Interviewer: Let's start with the surface this binder covers. The target is the phosphopantetheine-binding protein from Burkholderia pseudomallei, and the binder is a nanobody, a single antibody domain that reaches out with three loops, CDR1 to CDR3. Here are the two starting sequences, each numbered straight through from its first residue.
Target: WRGGARARTLRRIEGGAQPRGQAARTALQRELADLWERLLQVGQIGVTDDFFVLGGQSLKAIEMVAEVGRRYGVKIQLRQFYENPTIRYLETLLTERA
Starting nanobody: QVQLVESGGGLVQAGGSLRLSCAASERSFNLNQMGWFRQAPGKEREFVAAILRSSGSTDYADSVKGRFTISRDNNKNTISLQMNSLKPEDTAVYYCAAARIPGYLDDEEDYDHWGQGTQVTVSS

Computed backbone of the complex, before any changes:
Amino acid sequence: WRGGARARTLRRIEGGAQPRGQAARTALQRELADLWERLLQVGQIGVTDDFFVLGGQSLKAIEMVAEVGRRYGVKIQLRQFYENPTIRYLETLLTERA
Amino acid sequence: QVQLVESGGGLVQAGGSLRLSCAASERSFNLNQMGWFRQAPGKEREFVAAILRSSGSTDYADSVKGRFTISRDNNKNTISLQMNSLKPEDTAVYYCAAARIPGYLDDEEDYDHWGQGTQVTVSS
């Protein structure tokens, strides 16, 4: 957990109910949560929530990975995502850069 | 690689206003997090303001809230910083910064690209 400056991002997510898993702490986590909420039609997604438990299916996972690739310029392998289908793990795949 | 170019700096009296702009050299490059940092002589560089491409969400340092407004051009990788009610304490070199992968808005380590800076001097 970083210092108080990092907590400012979390404070700006003060509308609506608390996420069911770990609250989004980085802007990337928030953006991925927003994407999943739109794709899955489920609110209050936490960064540790399982994509498939939330109602995700293989087709929606393909769509999600394609959108992530378009938005961030990083290719995500579906098999990697299936091993840990959470926003937190997806974030680590995106930020490793190579 | 993308280059960031700041403009709009200068000398202004206390209470005055300036508008900074920052443009990326490559418009198709996905810069999803952009912001401003500043460094006064003899001090560490500090966060000023940032904006996310996707949501338009912003964050500001407490010292500039209510006086500075960051904005982004929807069709370009260009941001602006409107600085009102300027104080001598705002004197610094202002740097534009950007990242392809968003992170913490106020952490300079989460920005991949940096401009060369533009001087803002506020005299009283």
What does the nanobody meet on the target?

Designer: Mostly helix. The target offers a small nonpolar patch, Ala27 and Leu28, with acidic Glu31 on the same helix. Beside it sit Arg70, Arg71 and the aromatic ring of Tyr72. Thr26 lies in a loop next to Ala27, and Arg2 and Arg6 add positive charge at the edge.

In the starting design, the binder's Asn30 and Asn32 (CDR1) hydrogen-bond to the target's backbone at Arg71, and Asn30 also does so at Arg70. Leu52 and Ser54 come from CDR2. CDR3 supplies Ile101, Pro102 and Tyr104, along with Gly103, whose backbone pairs with that of target Ala27, and Asp107, which forms a salt bridge with target Arg2.

Interviewer: How much of this is measured?

Designer: None of it. The structures are computed, and every change in binding we discuss is a model's forecast, not an observation. Each candidate is compared with the parent, the best design so far.

Interviewer: The first candidate is Ser54Trp, in CDR2. What does the serine do?

Designer: Its side chain hydrogen-bonds to target Glu31. With tryptophan there, the candidate is expected to be a stronger binder, so it becomes the parent. Trp54 gives up that bond and rests against target Arg71. Nearby, Leu52 now reaches Glu31, and the backbone of Ser55 hydrogen-bonds to it, while Asn30 loses its bond at Arg70 and Ile101 its contact with Leu28. A likely reason is that the large aromatic side chain covers more of the target than serine can.

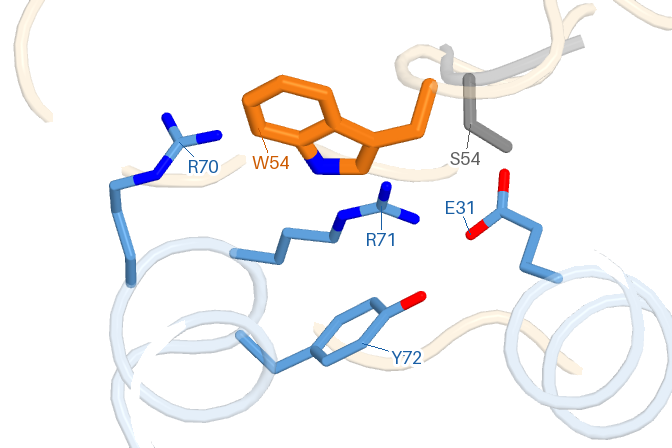
Ser54Trp in close-up, with the old side chain gray, the new one orange and target residues Glu31, Arg70, Arg71 and Tyr72 blue. Each close-up shows one of several predicted models, with close polar atoms joined by dashes; a bond that most other predictions lack is treated as absent in the text.

Interviewer: Next is Asn32Arg, in CDR1.

Designer: Asn32 does two jobs: its side chain hydrogen-bonds to the backbone of target Arg71, and it lies against Tyr72. The swap is predicted to be severely damaging, and the parent stays. The model finds no placement for this candidate that it trusts, so there are no new contacts to read. One plausible problem is charge, since arginine brings a positive group to a spot already lined by the target's Arg70 and Arg71.

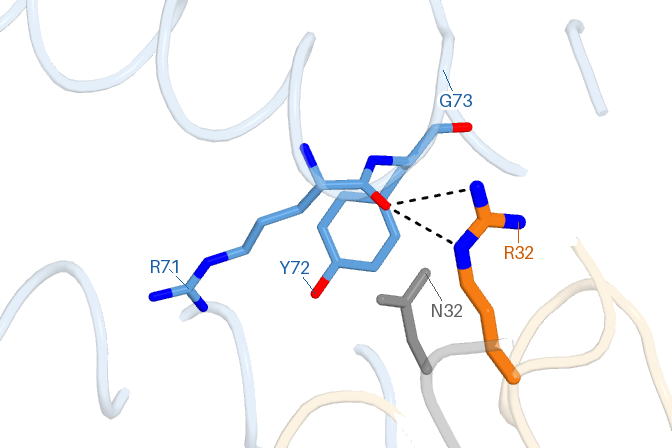
Asn32Arg in close-up, with target residues Arg71, Tyr72 and Gly73.

Interviewer: And Asn32Leu, which carries no charge?

Designer: The same two contacts are at stake, with Arg71 and Tyr72. This candidate too is expected to be a much weaker binder, and it is dropped. Leu32 holds nothing on the target steadily, and the whole binder shifts. New salt bridges appear, from binder Arg53 to target Glu31 and from binder Asp59 to target Arg30, but Pro102 leaves Tyr72. Leucine's side chain cannot hydrogen-bond, which probably matters here.

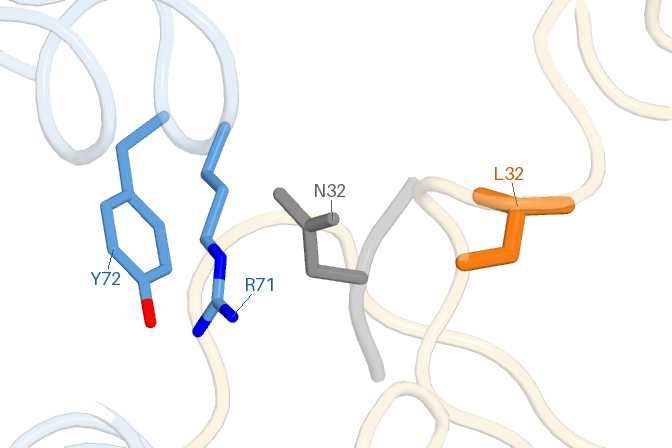
Asn32Leu in close-up, with target residues Arg71 and Tyr72.

Interviewer: Back to CDR2, with Leu52Phe. What does the leucine touch?

Designer: In the parent it sits against target Ala27 and Glu31. The predicted effect is strongly negative, so Leu52 remains. The model again gives no pose worth trusting, which leaves the new contacts unknown. Phenylalanine is bulkier than leucine, and the space beside Ala27 may not admit it.

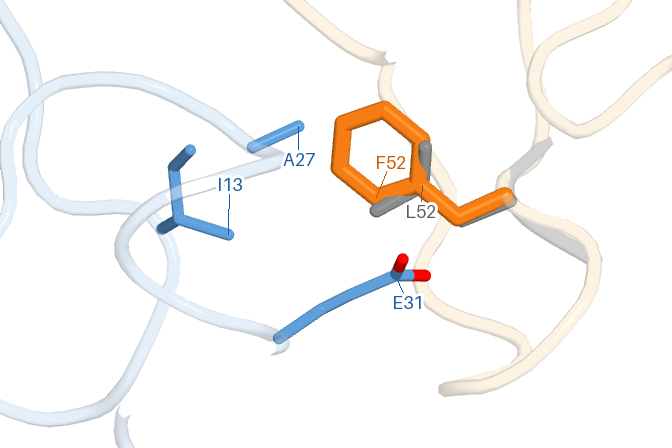
Leu52Phe in close-up, the variant laid onto the earlier design's pose, with target residues Ile13, Ala27 and Glu31.

Interviewer: Arg100Leu moves us to CDR3.

Designer: Arg100 lies along target Tyr72 and Ala98. The candidate scores below the parent, and the arginine is kept. Leu100 has only a marginal contact with Tyr72, and the Ser55 backbone bond to Glu31 disappears, though binder Tyr104 picks up target Arg25. Leucine is shorter and has no charge, so it probably cannot replace arginine's reach.

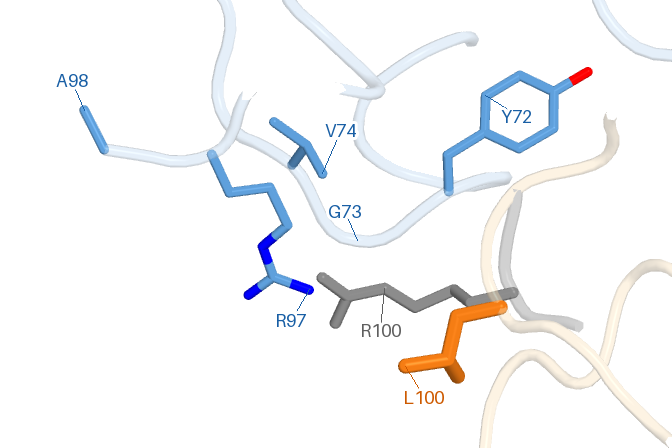
Arg100Leu in close-up, with target residues Tyr72, Gly73, Val74, Arg97 and Ala98.

Interviewer: Then Tyr104Arg, also in CDR3.

Designer: Tyr104 touches target Arg6 and Thr26. The swap is predicted to be tolerated, with no real change either way, so the parent stands. Arg104 finds no lasting partner, perhaps because the target is rich in arginine here, and the backbone pairing between Gly103 and Ala27 is lost as well. The contacts don't explain why losing so much costs so little.

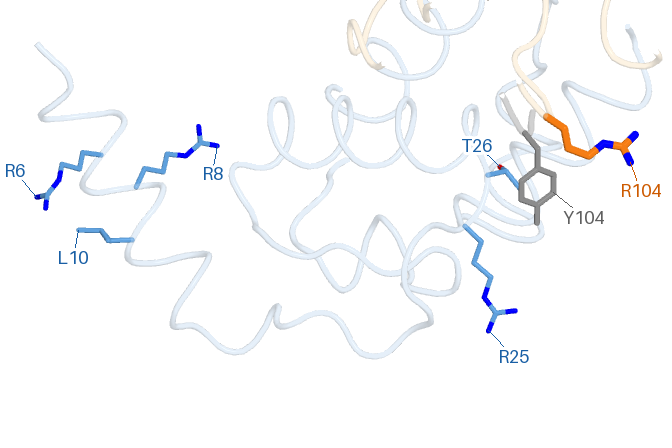
Tyr104Arg in close-up, with target residues Arg6, Arg8, Leu10, Arg25 and Thr26.

Interviewer: Position 54 comes up again, as Trp54Arg.

Designer: Trp54 rests on target Arg71. With arginine in its place, the candidate scores about level with the parent, and tryptophan stays. Arg54 touches both Glu31 and Arg71. Asn30 recovers its bonds to the backbone of Arg70 and Arg71, and Ile101 returns to Leu28, but Leu52 and Ser55 let go of Glu31. The charges may cancel out: Glu31 should attract an arginine, while Arg71 should repel it.

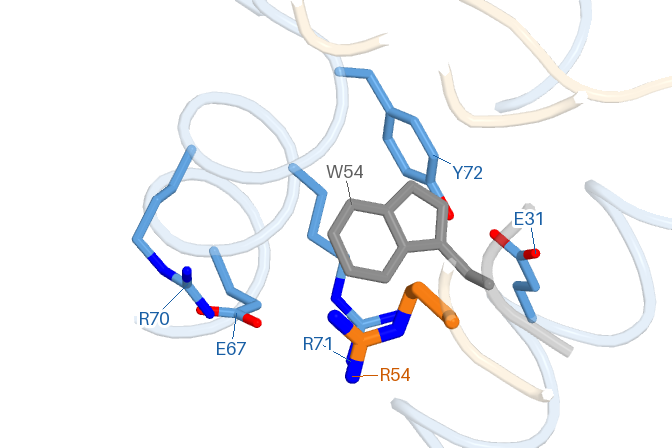
Trp54Arg in close-up, with target residues Glu31, Glu67, Arg70, Arg71 and Tyr72.

Interviewer: What about Gly103Leu, in the middle of CDR3?

Designer: Glycine has no side chain to offer, so its one contribution is the backbone hydrogen bond with target Ala27. The swap is predicted to be advantageous, and the parent now carries both Trp54 and Leu103. The backbone bond survives, and the new side chain reaches Thr26 and Thr95. Pro102 also gains a backbone bond with Leu28, while Leu52 and Ser55 lose Glu31. The gain probably comes from nonpolar surface where there was none.

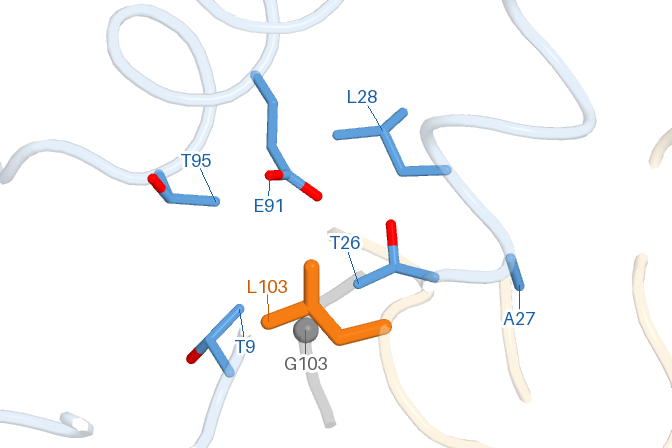
Gly103Leu in close-up, with target residues Thr9, Thr26, Ala27, Leu28, Glu91 and Thr95.

Interviewer: Glu109Gly is next, towards the end of CDR3.

Designer: Glu109 makes no steady contact with the target. Removing its side chain is forecast to be neutral, and the parent is unchanged. Gly109 touches nothing either. The one new feature is a hydrogen bond from Arg100 to the backbone of target Arg97. A flat result fits a residue that sits outside the contact area.

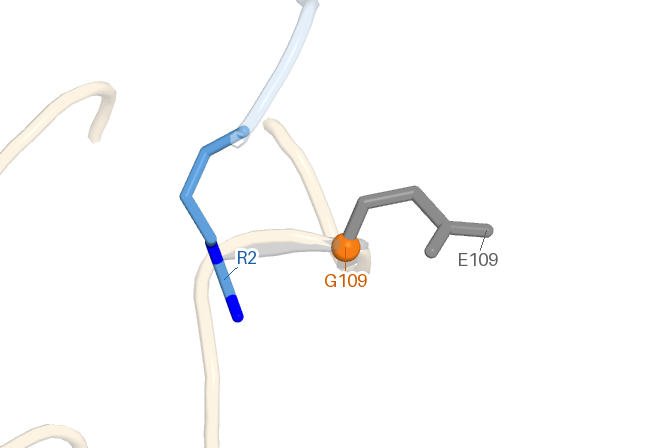
Glu109Gly in close-up, the old binder laid onto the new pose, with target residue Arg2.

Interviewer: Now Leu103Phe, at the position that has just changed.

Designer: Leu103 touches target Thr26 and Thr95 and keeps its backbone paired with Ala27. Phenylalanine is expected to make a weaker binder, so leucine stays. Phe103 holds Thr26 and the backbone bond but loses Thr95, and the binder shifts. That brings Leu52 and the backbones of Trp54 and Ser55 onto Glu31, which evidently doesn't make up the difference in the model. The larger ring may simply be too big for this spot.

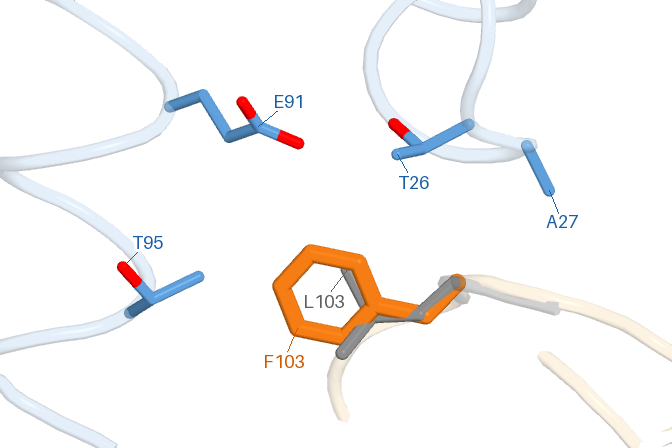
Leu103Phe in close-up, the old binder laid onto the new pose, with target residues Thr26, Ala27, Glu91 and Thr95.

Interviewer: Phe29Trp takes us back to CDR1.

Designer: Phe29 only grazes target Arg71. The swap is predicted to be tolerated, with nothing gained, and it is not carried forward. Trp29 has no steady contact. Elsewhere, Asn30 now meets Tyr72, and binder Asp107 forms a salt bridge with target Arg6. With so little contact before or after, a flat forecast is unsurprising.

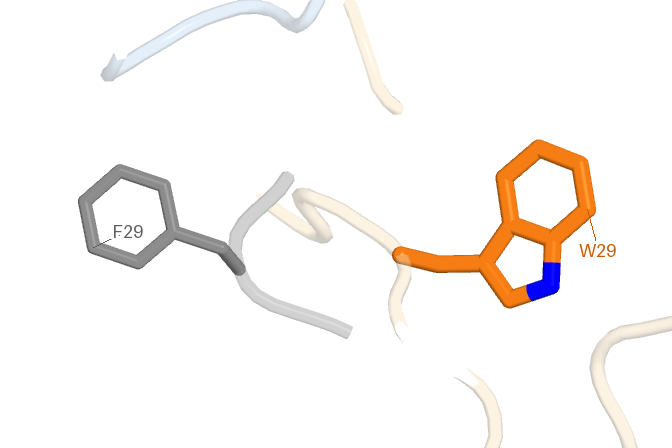
Phe29Trp in close-up, the old binder laid onto the new pose, with no target residue close enough to be drawn.

Interviewer: And Pro102Leu, next to Leu103?

Designer: Pro102 lies against target Leu28 and Tyr72, and its backbone hydrogen-bonds with Leu28. The predicted effect is negative, so proline stays. Leu102 keeps the backbone bond but loses both side-chain contacts. The pose moves: Gln33 and the backbone of Trp54 now hydrogen-bond to Glu31, and Leu52 touches it, while Asn32 comes away from Tyr72. Leucine is nonpolar too, so polarity is not the issue; proline's rigidity may be what helps.

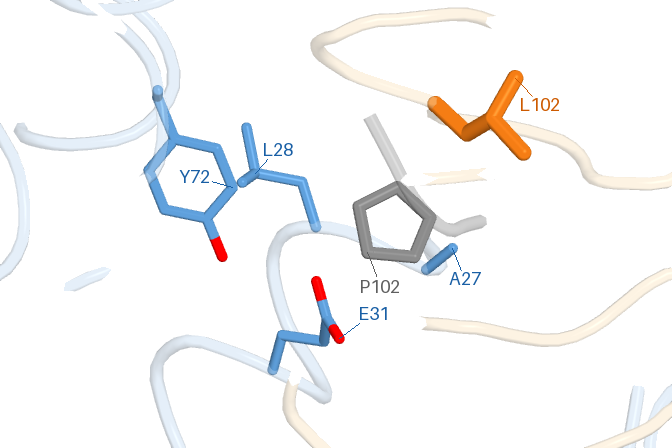
Pro102Leu in close-up, with target residues Ala27, Leu28, Glu31 and Tyr72.

Interviewer: Asp106Asn removes a negative charge. What is that aspartate doing?

Designer: Nothing steady on the target in this parent. The candidate scores neither above nor below it in any meaningful way, and the aspartate stays. Asn106 makes no steady contact either, although Asn30 regains its bond to the backbone of Arg70 and touches Arg71. The charge seems to matter little at this position.

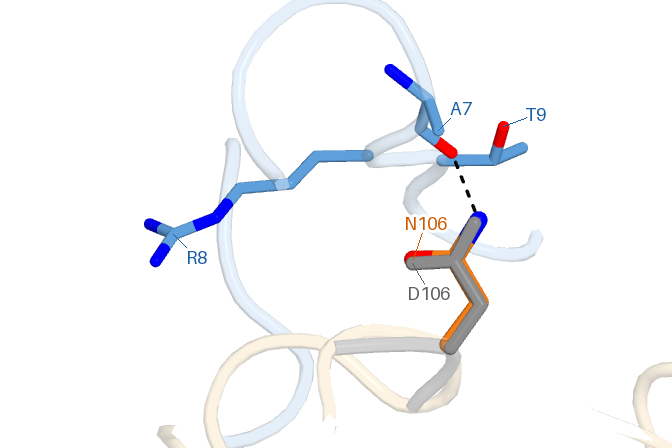
Asp106Asn in close-up, the old binder laid onto the new pose, with target residues Ala7, Arg8 and Thr9.

Interviewer: Leu103Ser puts something small and polar at 103.

Designer: Leucine's contacts there are Thr26 and Thr95, plus the backbone bond with Ala27. Serine scores below the parent and is set aside. Only the backbone bond remains at 103. The binder shifts, Pro102 loses its backbone bond with Leu28, and Trp54 and Ser55 gain backbone bonds to Glu31. Serine probably offers too little nonpolar surface.

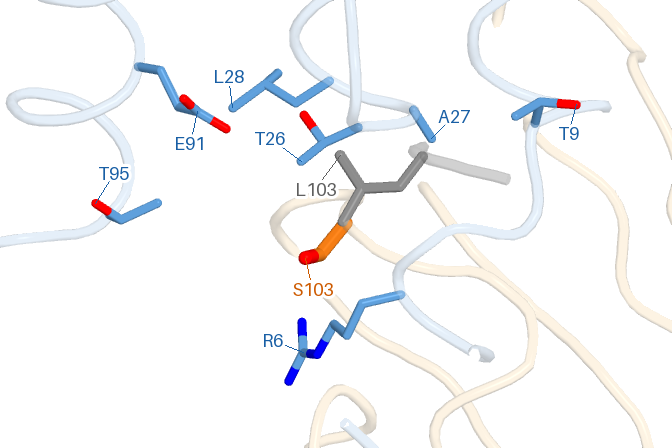
Leu103Ser in close-up, with target residues Arg6, Thr9, Thr26, Ala27, Leu28, Glu91 and Thr95.

Interviewer: Position 54 once more, with Trp54Ile.

Designer: Trp54 still touches only target Arg71. Isoleucine is expected to give a stronger binder, so the parent now carries Ile54 and Leu103. Though smaller, Ile54 touches Glu31, Arg71 and Tyr72, and neighbouring Arg53 hydrogen-bonds to the backbone of Arg71. A compact, uncharged, nonpolar side chain appears to suit this spot.

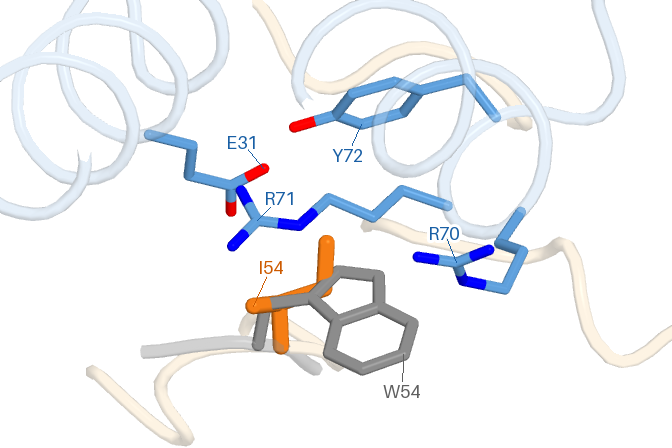
Trp54Ile in close-up, with target residues Glu31, Arg70, Arg71 and Tyr72.

Interviewer: Ile101Thr, then, in CDR3.

Designer: Ile101 sits against target Tyr72 and Leu94. The swap is predicted to be highly damaging, and isoleucine stays. Thr101 touches Leu28 instead, and Arg100 loses its hydrogen bond to the backbone of Tyr72. Threonine is smaller and more polar, a likely handicap against nonpolar neighbours.

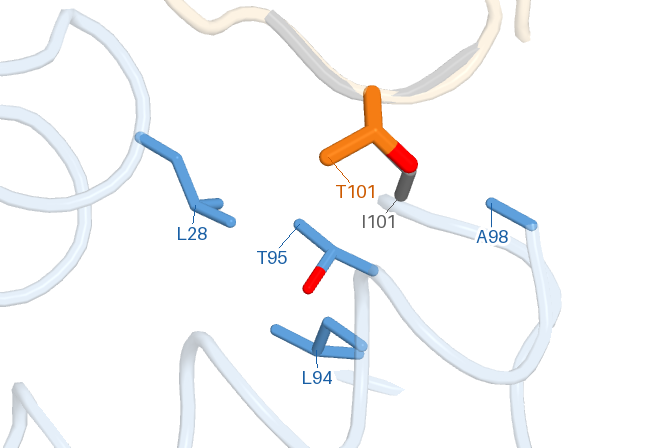
Ile101Thr in close-up, the old binder laid onto the new pose, with target residues Leu28, Leu94, Thr95 and Ala98.

Interviewer: Pro102Leu returns, now in the parent with Ile54.

Designer: Here Pro102 touches Ala27, Leu28 and Tyr72, and still shares a backbone bond with Leu28. The candidate is expected to be a far weaker binder, and proline is kept. This time the model has no pose it can stand behind, so the new contacts can't be read. Losing proline's rigidity remains a possible cause.

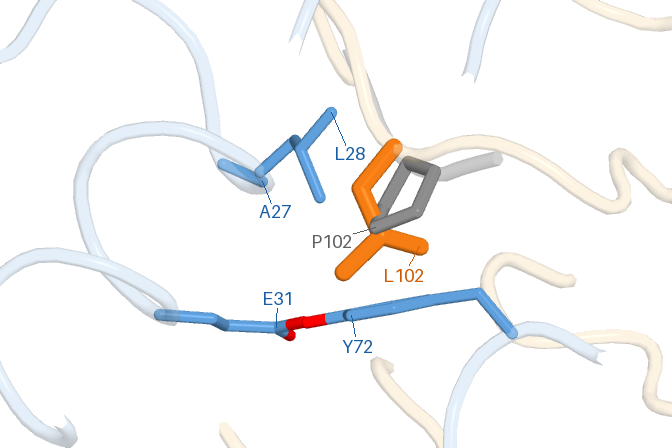
Pro102Leu in close-up, the variant laid onto the earlier design's pose, with target residues Ala27, Leu28, Glu31 and Tyr72.

Interviewer: And Ile101Leu, a much gentler change than threonine?

Designer: The contacts at stake are again Tyr72 and Leu94. Even so, the candidate scores below the parent, and Ile101 stays. Leu101 keeps both contacts and adds Thr95 and Ala98, while Pro102 reaches Glu31. More contacts with a poorer forecast is a result the contacts don't explain.

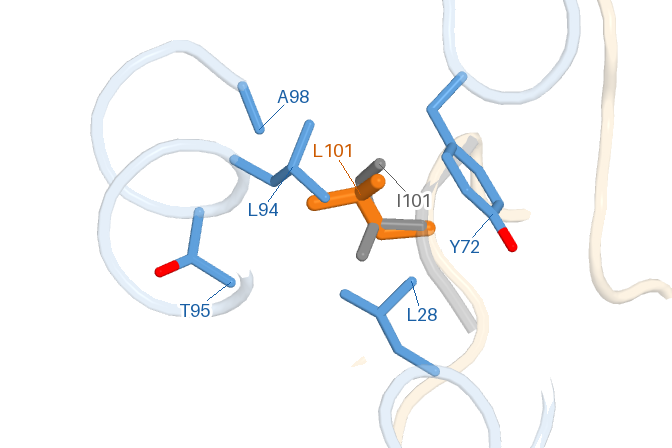
Ile101Leu in close-up, the old binder laid onto the new pose, with target residues Leu28, Tyr72, Leu94, Thr95 and Ala98.

Interviewer: Where does that leave the best design?

Designer: With the parent that carries Ser54Ile/Gly103Leu relative to the start. It is predicted to be a much stronger binder than the starting design, and the model is confident of its interface. Whether it binds in reality is unknown.
Best design: QVQLVESGGGLVQAGGSLRLSCAASERSFNLNQMGWFRQAPGKEREFVAAILRISGSTDYADSVKGRFTISRDNNKNTISLQMNSLKPEDTAVYYCAAARIPLYLDDEEDYDHWGQGTQVTVSS

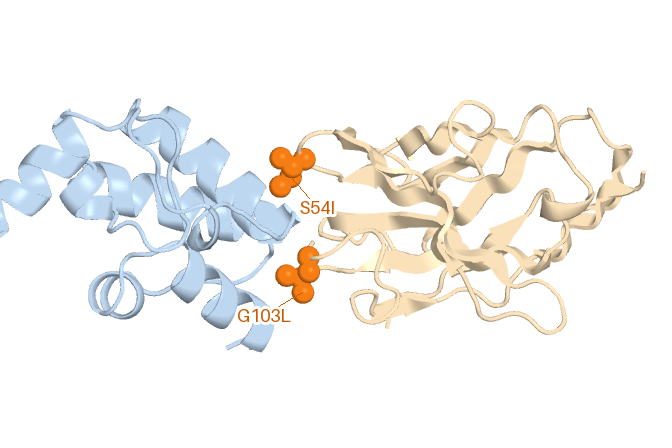
The whole final complex, with the target pale blue, the binder pale orange and the side chains that differ from the start shown as orange spheres.

Interviewer: So what does this target want from a binder?

Designer: The predictions favor a nonpolar core with a few well-placed polar groups. At 32 they favor asparagine, which bonds to the backbone of target Arg71 and lies on Tyr72; arginine and leucine both fare far worse. At 52, leucine fits beside Ala27, and the one larger side chain tried, phenylalanine, does badly.

At 54, uncharged bulk does well: tryptophan is favored over serine, and isoleucine over tryptophan. Arginine only matches tryptophan, and that was in an earlier parent.

In CDR3, the predictions favor keeping Arg100, which reaches Tyr72, and Ile101, which even leucine doesn't replace. Pro102 is favored over leucine in both parents where that swap appears. At 103, leucine beats glycine, phenylalanine and serine, which points to a mid-sized nonpolar side chain near Thr26 and Thr95.

Interviewer: And what should a designer avoid?

Designer: By these predictions, positive charge at 32, extra bulk at 52, and a small polar side chain at 101 or 103. Counting contacts is also a poor guide, as Ile101Leu shows. There is more freedom at 29, 106 and 109, where the single swaps tried change little, and perhaps at 104, though that one was tried only before Leu103 arrived.